Side-chain substitutions in a minibinder against a CheW-like domain

A surface built largely from strands and loops poses a mixed chemical problem: a binder has to cover nonpolar side chains while finding partners for the backbone amides and charged groups around them. The target here is a CheW-like domain-containing protein from Spirochaetota, and the binder is an 87-residue minibinder. Nothing here comes from experiment; both the structures and the effects on binding are computed predictions.

Target sequence: MAEAISGRYLTFVLADELFAVPVGRVEVVLEMQRVTRVPNALPFIRGVTNHRGSVIPVVDPLLRLEGVPVDLEADPAIIVLQLDFSGEALSIGMLADGVREVMDLEQSMIEAPPRLGGRMDSRFIQGIGKTPGGFVVILDLDAAFAATSDGVAS

Starting binder sequence: SELEDRMRRLYEKFERGELSEEDVENLSNEEAFSFLRFMESRDFDPAAFFPDGSSKSFSDFSYGDPYYYYAREQLLRFVRILFLFFR

In the starting model, the binder's fourth helix lays Phe78, Ile81, Leu82 and Phe85 across a nonpolar patch that includes target Val38, Ile45, Val48 and Pro57. A binder loop spanning Phe44 to Phe50 runs beside target Arg34, Thr36 and Asn50, and the end of the first helix meets target Pro39 and Asn40. A script chooses the substitutions, and each trial is compared with the parent sequence, meaning the best design so far.

Trial 1 makes F49M and D52S in the binder loop, and the variant ranks lower than the parent sequence. Phe49 rests against target Val55, whereas methionine only grazes Val55 and Asn50. Ser52 lacks even the faint contact that aspartate has with target Asn50. Losing the ring's nonpolar cover is a plausible cause, but the two effects cannot be separated. Neither substitution is kept.

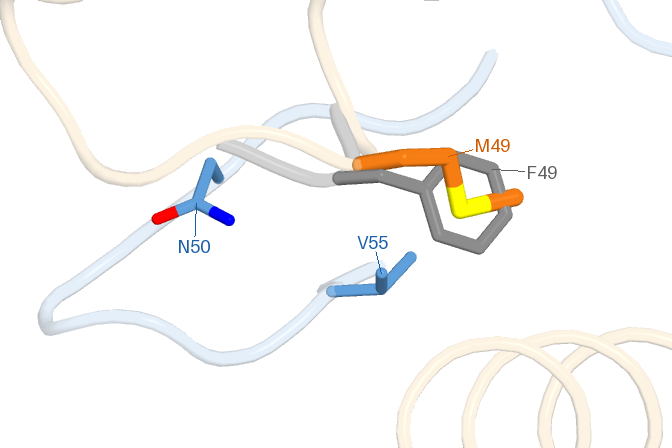
F49M beside target Asn50 and Val55, with the old side chain in gray, the new one in orange and target residues in blue. Each close-up shows one of several predicted models, with close polar atoms joined by dashes; the text follows the consensus of the predictions, so the two can differ.

Trial 2 introduces F86W just past the fourth helix, and predicted binding is improved. Phenylalanine lies against target Val38, Asn40 and Ala41. Tryptophan retains the Val38 and Ala41 contacts and adds a hydrogen bond to the backbone of target Pro39. Binder Arg87 also engages target Ala41 and Leu42, and the backbone hydrogen bond to target Asn40 passes from binder Glu15 to Arg16. The indole probably suits this target loop because it combines a broad nonpolar face with an NH donor. F86W enters the parent sequence.

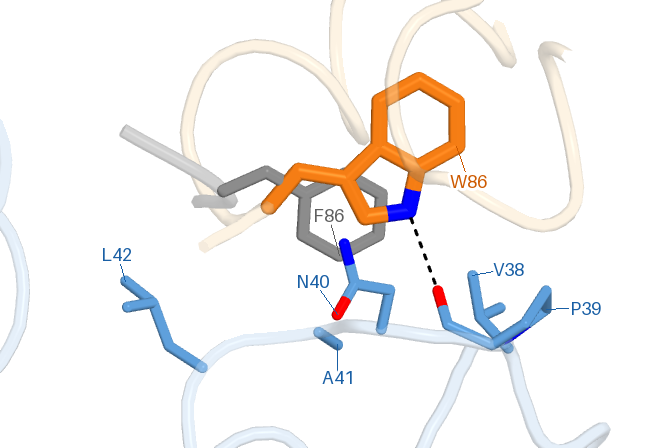
F86W with the target stretch from Val38 to Leu42.

In trial 3, W86L at the same position is predicted to be deleterious. Leucine touches target Asn40 and Ala41 but gives up Val38 and the hydrogen bond to Pro39, and binder Arg87 loses its bond to the Ala41 backbone. Nonpolar character alone seems insufficient to replace the indole's reach and donor group. Trp86 stays.

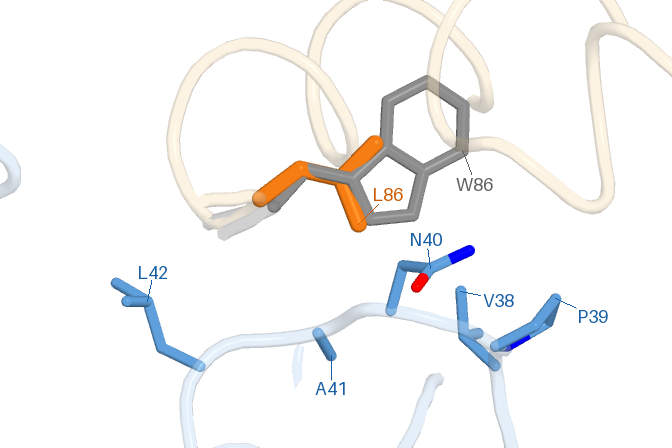
W86L among target Val38, Pro39, Asn40, Ala41 and Leu42.

Trial 4 pairs L82M with L84R in the fourth helix and outperforms the parent sequence in silico. Met82 covers target Val38, as leucine does. Arg84 preserves the contact with target Phe85 and adds a salt bridge to target Glu88, while binder Ile81 loses contact with target Val55. Arginine suits the edge of a nonpolar patch, since its aliphatic stem can lie on a ring while its tip reaches a carboxylate. That is an attractive explanation, although neither substitution is tested alone. Both are carried forward.

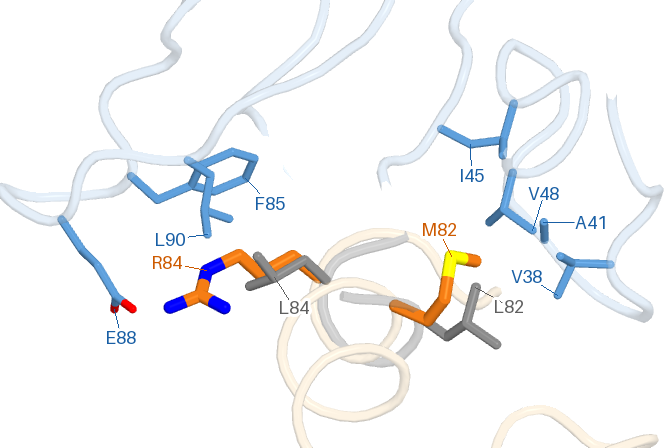
L82M and L84R with surrounding target residues, including Val38, Phe85, Glu88 and Leu90.

Trial 5 combines E15V in the first helix with D45G in the binder loop; predicted binding is reduced. Position 15 only brushes target Pro39 and Asn40 with either side chain. Asp45, however, forms a salt bridge with target Arg34 and both contacts and hydrogen-bonds to target Thr36, and glycine leaves just a marginal Thr36 contact. The contacts point to D45G as the likelier cause without isolating it. The pair is discarded.

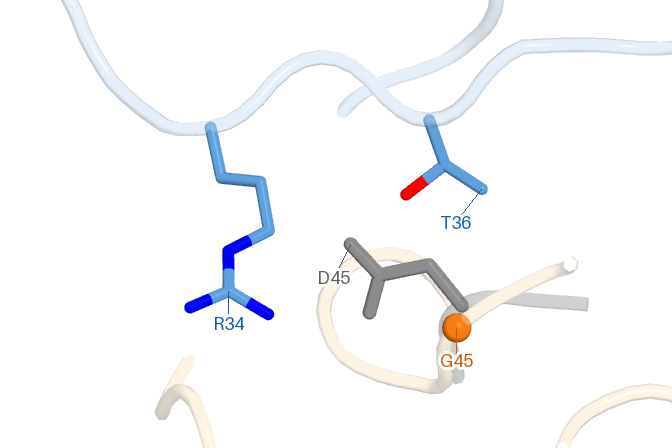
D45G next to target Arg34 and Thr36.

With A48G in the same loop, trial 6 ranks lower. Alanine sits against target Val48 and Thr49 and makes a backbone hydrogen bond to target Asn50. Glycine keeps only glancing contacts, and a new contact between binder Pro51 and target Gly53 evidently does not compensate. Removing the methyl group probably costs packing and also loosens the backbone. Ala48 is retained.

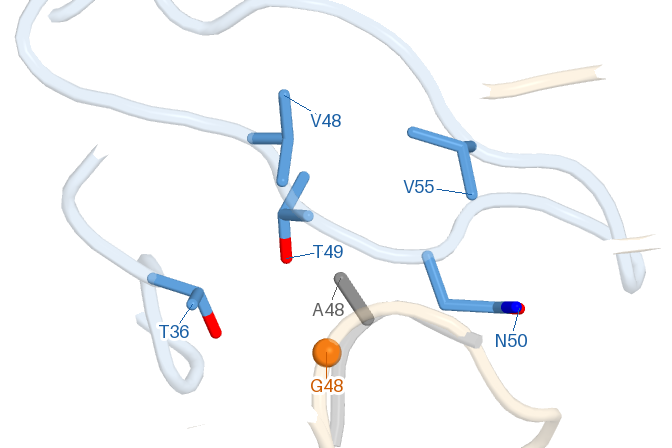
A48G with target Thr36, Val48, Thr49, Asn50 and Val55.

Trial 7 makes P51L in the loop and R84Y in the fourth helix, a combination predicted to be neutral. Position 51 remains at the fringe of the interface. Tyr84 lies against target Phe85 and Leu90 and replaces the salt bridge to Glu88 with a hydrogen bond. The binder loop gains a backbone bond to target Asn50 but loses contacts with Thr36 and Arg34. A positive charge may therefore be dispensable at position 84, though offsetting effects are possible. The parent sequence is unchanged.

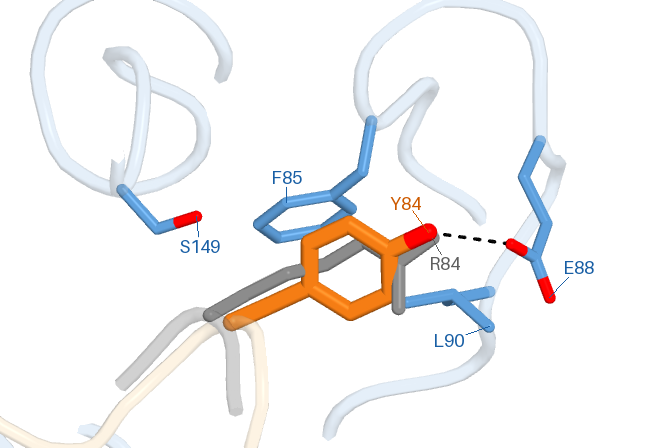
R84Y near target Phe85, Glu88, Leu90 and Ser149.

Trial 8 places G17L in the loop after the first helix, and predicted binding is greatly reduced. Glycine scarcely meets target Asn40, and leucine merely skims the target from Val38 to Ala41. The losses appear elsewhere: binder Arg16 loses its backbone bond to target Asn40, Met82 leaves target Val38, and binder Phe85 loses a main-chain hydrogen bond with target Leu42. Glycine may allow a turn or a close approach that leucine disrupts, displacing several parts of the interface. Gly17 stays.

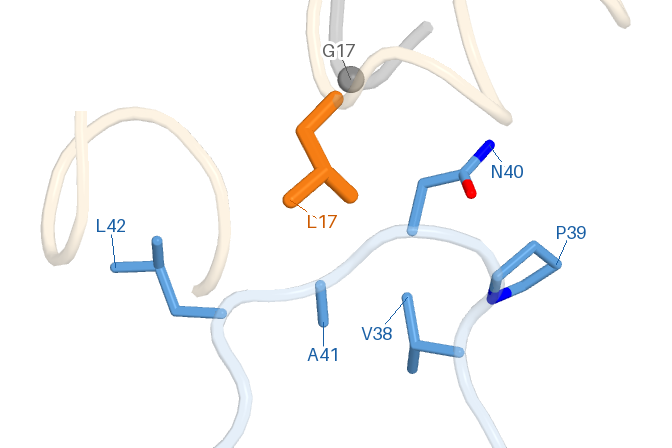
G17L alongside target residues Val38 through Leu42.

In trial 9, R87V at the binder's C terminus leaves predicted binding essentially unchanged. Valine gives up arginine's contact and hydrogen bond with target Ala41, but still touches target Asn40 and Leu42 and keeps the main-chain hydrogen bond with Asn40. The useful part of this residue may be what both versions share, a backbone and some aliphatic surface. The substitution is not adopted.

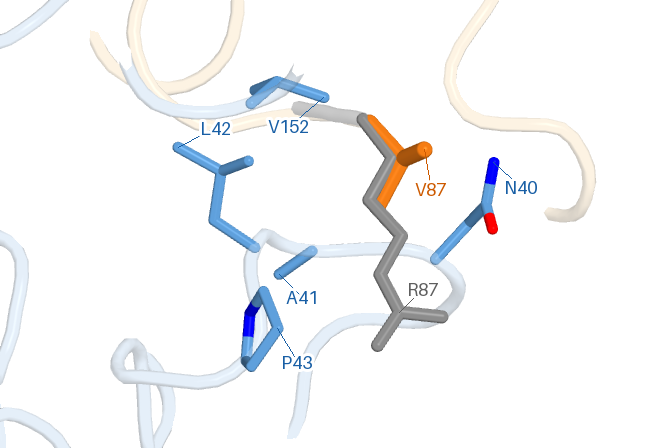
R87V with target Asn40, Ala41, Leu42, Pro43 and Val152.

Trial 10, F83S in the fourth helix, ranks higher. Neither side chain makes a persistent contact with the target, and the only other change is the loss of a hydrogen bond from binder Gln74 to the backbone of target Gly53. The contacts do not explain the gain. Ser83 joins the parent sequence.

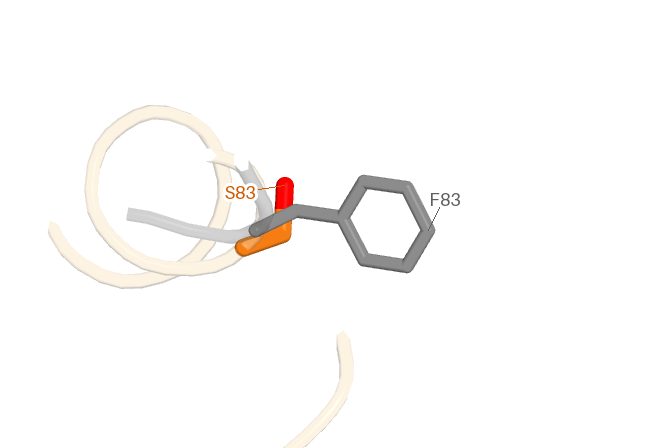
F83S, with no target residue near enough to be drawn.

Trial 11 makes A48L in the binder loop and underperforms in silico. Leucine preserves the contacts with target Val48 and Thr49 and the backbone bond to Asn50. However, binder residues 45 and 48 both lose their backbone bonds to target Thr36, and binder Ala47 parts from target Arg34. Taken with the glycine result, this suggests a space that a methyl group fills and a larger side chain pries open. Alanine is kept.

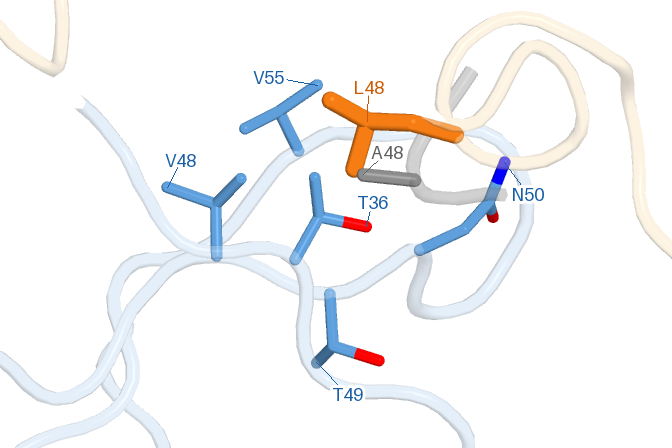
A48L amid target Thr36, Val48, Thr49, Asn50 and Val55.

R84K, the fourth-helix substitution in trial 12, is predicted to be neutral. Lysine reproduces both arginine's contact with target Phe85 and its salt bridge with target Glu88. Arginine, lysine and tyrosine all offer a nonpolar body with a polar tip, which may be why they fare similarly here. The parent sequence keeps Arg84.

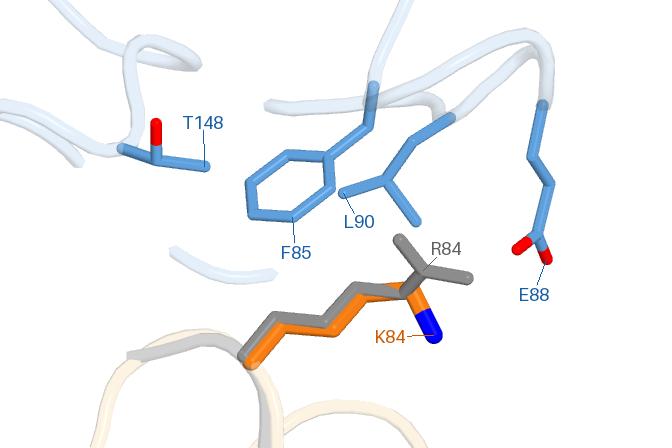
R84K beside target Phe85, Glu88, Leu90 and Thr148.

Trial 13 introduces F85I at the end of the fourth helix, and it ranks about level with the parent sequence. The binder's phenylalanine reaches target Ile45, Pro57, Phe85 and Leu90. Of these, isoleucine keeps Ile45 and Pro57, and the main-chain bond with target Leu42 persists. Nearby packing shifts too, with binder Trp86 leaving target Val38. A smaller hydrophobic group apparently covers enough of this pocket, but it brings no gain and is not carried forward.

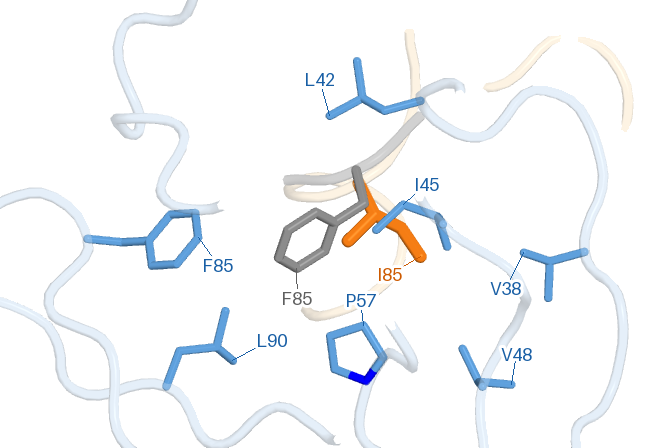
Binder F85I with target residues including Leu42, Ile45, Pro57, Phe85 and Leu90.

Trial 14 makes W86N in the binder's tail and ranks far lower. In the current parent sequence, tryptophan covers target Val38 and Asn40 and donates a hydrogen bond to the Pro39 backbone. Asparagine has only fleeting contact with target Asn40, Ala41 and Leu42. Its amide can also donate hydrogen bonds, but it probably lacks the length and nonpolar surface to do the indole's job. Trp86 is retained.

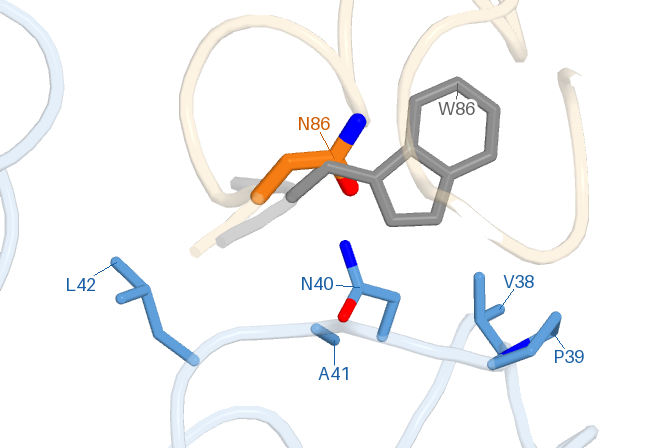
W86N and the target loop from Val38 to Leu42.

In trial 15, F85Q in the fourth helix is predicted to be strongly deleterious. Glutamine holds the main-chain bond with target Leu42 and the contact with Ile45, but loses target Pro57, Phe85 and Leu90. Next to it, binder Trp86 loses its bond to target Pro39, and Arg87 no longer rests on target Ala41 and Leu42. Since isoleucine is tolerated, the likely problem is a polar amide in a nonpolar pocket, more than the missing ring. The substitution is dropped.

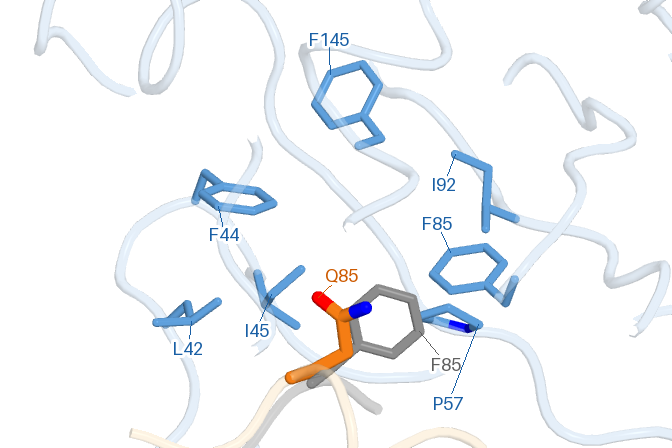
Binder F85Q with target residues including Phe44, Ile45, Pro57, Phe85 and Ile92.

Predicted binding is about unchanged by F50L, the loop substitution in trial 16. Both residues hydrogen-bond to target Asn50 through the backbone, an interaction that needs no aromatic ring, which plausibly accounts for the tolerance. Elsewhere, binder Gln74 regains its bond to target Gly53, and Ile81 trades target Leu90 for Val55. Phe50 remains.

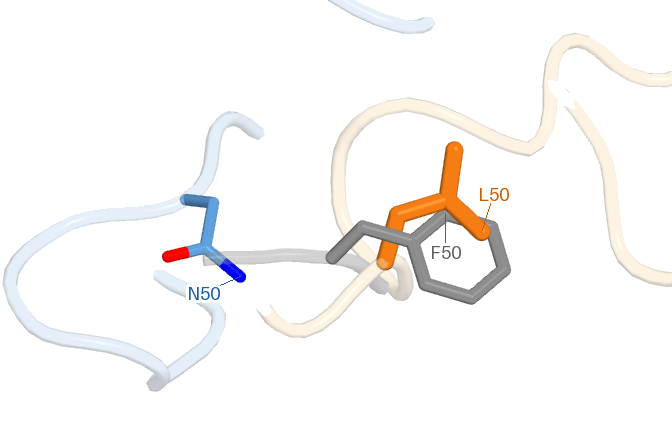
F50L next to target Asn50.

Trial 17 puts F85Y in the fourth helix and performs on a par with the parent sequence in silico. Tyrosine keeps the main-chain bond with target Leu42 and the contacts with Ile45, Pro57 and Leu90. It exchanges target Phe85 for Phe44 and adds a hydrogen bond to the backbone of target Phe145. That bond may only repay the cost of taking a hydroxyl out of water, while the ring continues to fill the pocket. The binder keeps phenylalanine.

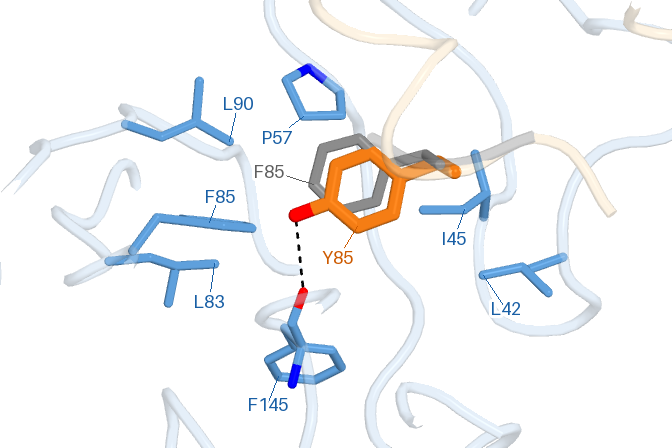
Binder F85Y with target residues including Ile45, Pro57, Leu90 and Phe145.

Trial 18 makes M82N in the fourth helix, and the variant underperforms by a wide margin in silico. Methionine lies against target Val38, whereas asparagine hardly reaches Val38 or Val48. Binder Arg87 also loses its packing against target Asn40 and Ala41. A short, polar side chain probably leaves uncovered a nonpolar surface that both leucine and methionine can shield. Met82 stays.

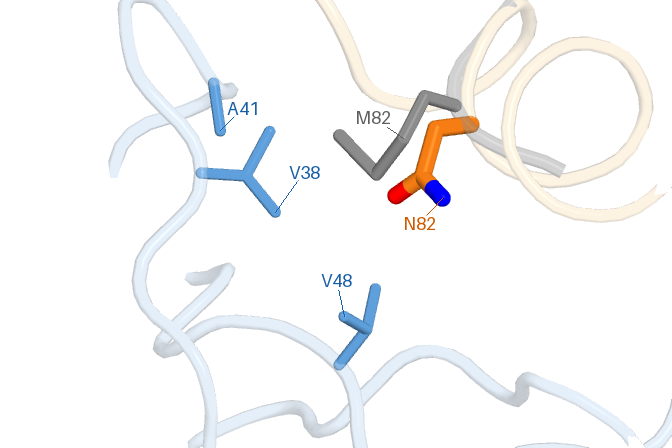
M82N with target Val38, Ala41 and Val48.

The best design overall is the one from trial 10, carrying L82M, F83S, L84R and F86W. It ranks far higher than the starting design, and its interface is predicted with confidence.

Final binder sequence: SELEDRMRRLYEKFERGELSEEDVENLSNEEAFSFLRFMESRDFDPAAFFPDGSSKSFSDFSYGDPYYYYAREQLLRFVRIMSRFWR

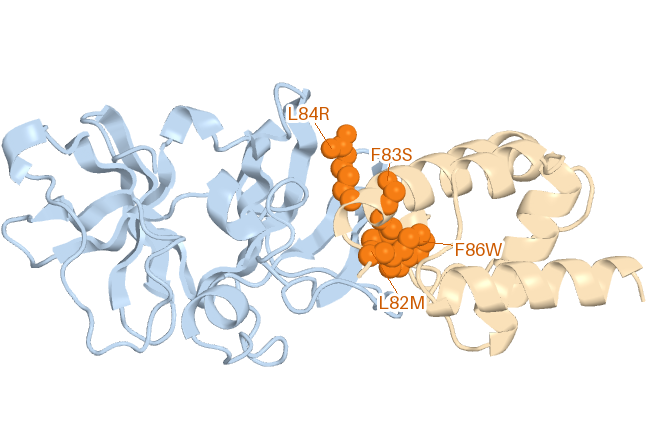
The whole final complex, with the target in pale blue, the binder in pale orange and side chains that differ from the start as orange spheres.

The predictions favor a binder that covers the target's nonpolar patch with the end of its fourth helix. Binder Phe78 and Ile81 contribute in the models, though neither is varied. Position 82 calls for a hydrophobic side chain such as methionine over target Val38, and position 85 accepts phenylalanine, isoleucine or tyrosine against target Ile45 and Pro57. Tryptophan is the best residue tried at position 86, where it both covers the target loop and bonds to the Pro39 backbone. At position 84, a long side chain with a polar tip, such as arginine or lysine, spans target Phe85 and Glu88. Serine is favored over phenylalanine at position 83, for reasons the contacts leave open.

Around that core, the predictions favor keeping binder Gly17 and Ala48 and, on the less certain evidence of paired substitutions, Asp45 opposite target Arg34 and phenylalanine at position 49. Binder positions 50 and 87, which bond through their backbones, tolerate the replacements tried. The changes to avoid, as predicted here, are polar amides at positions 82, 85 and 86, a bulky residue at 17, and either removing or enlarging the methyl group at 48.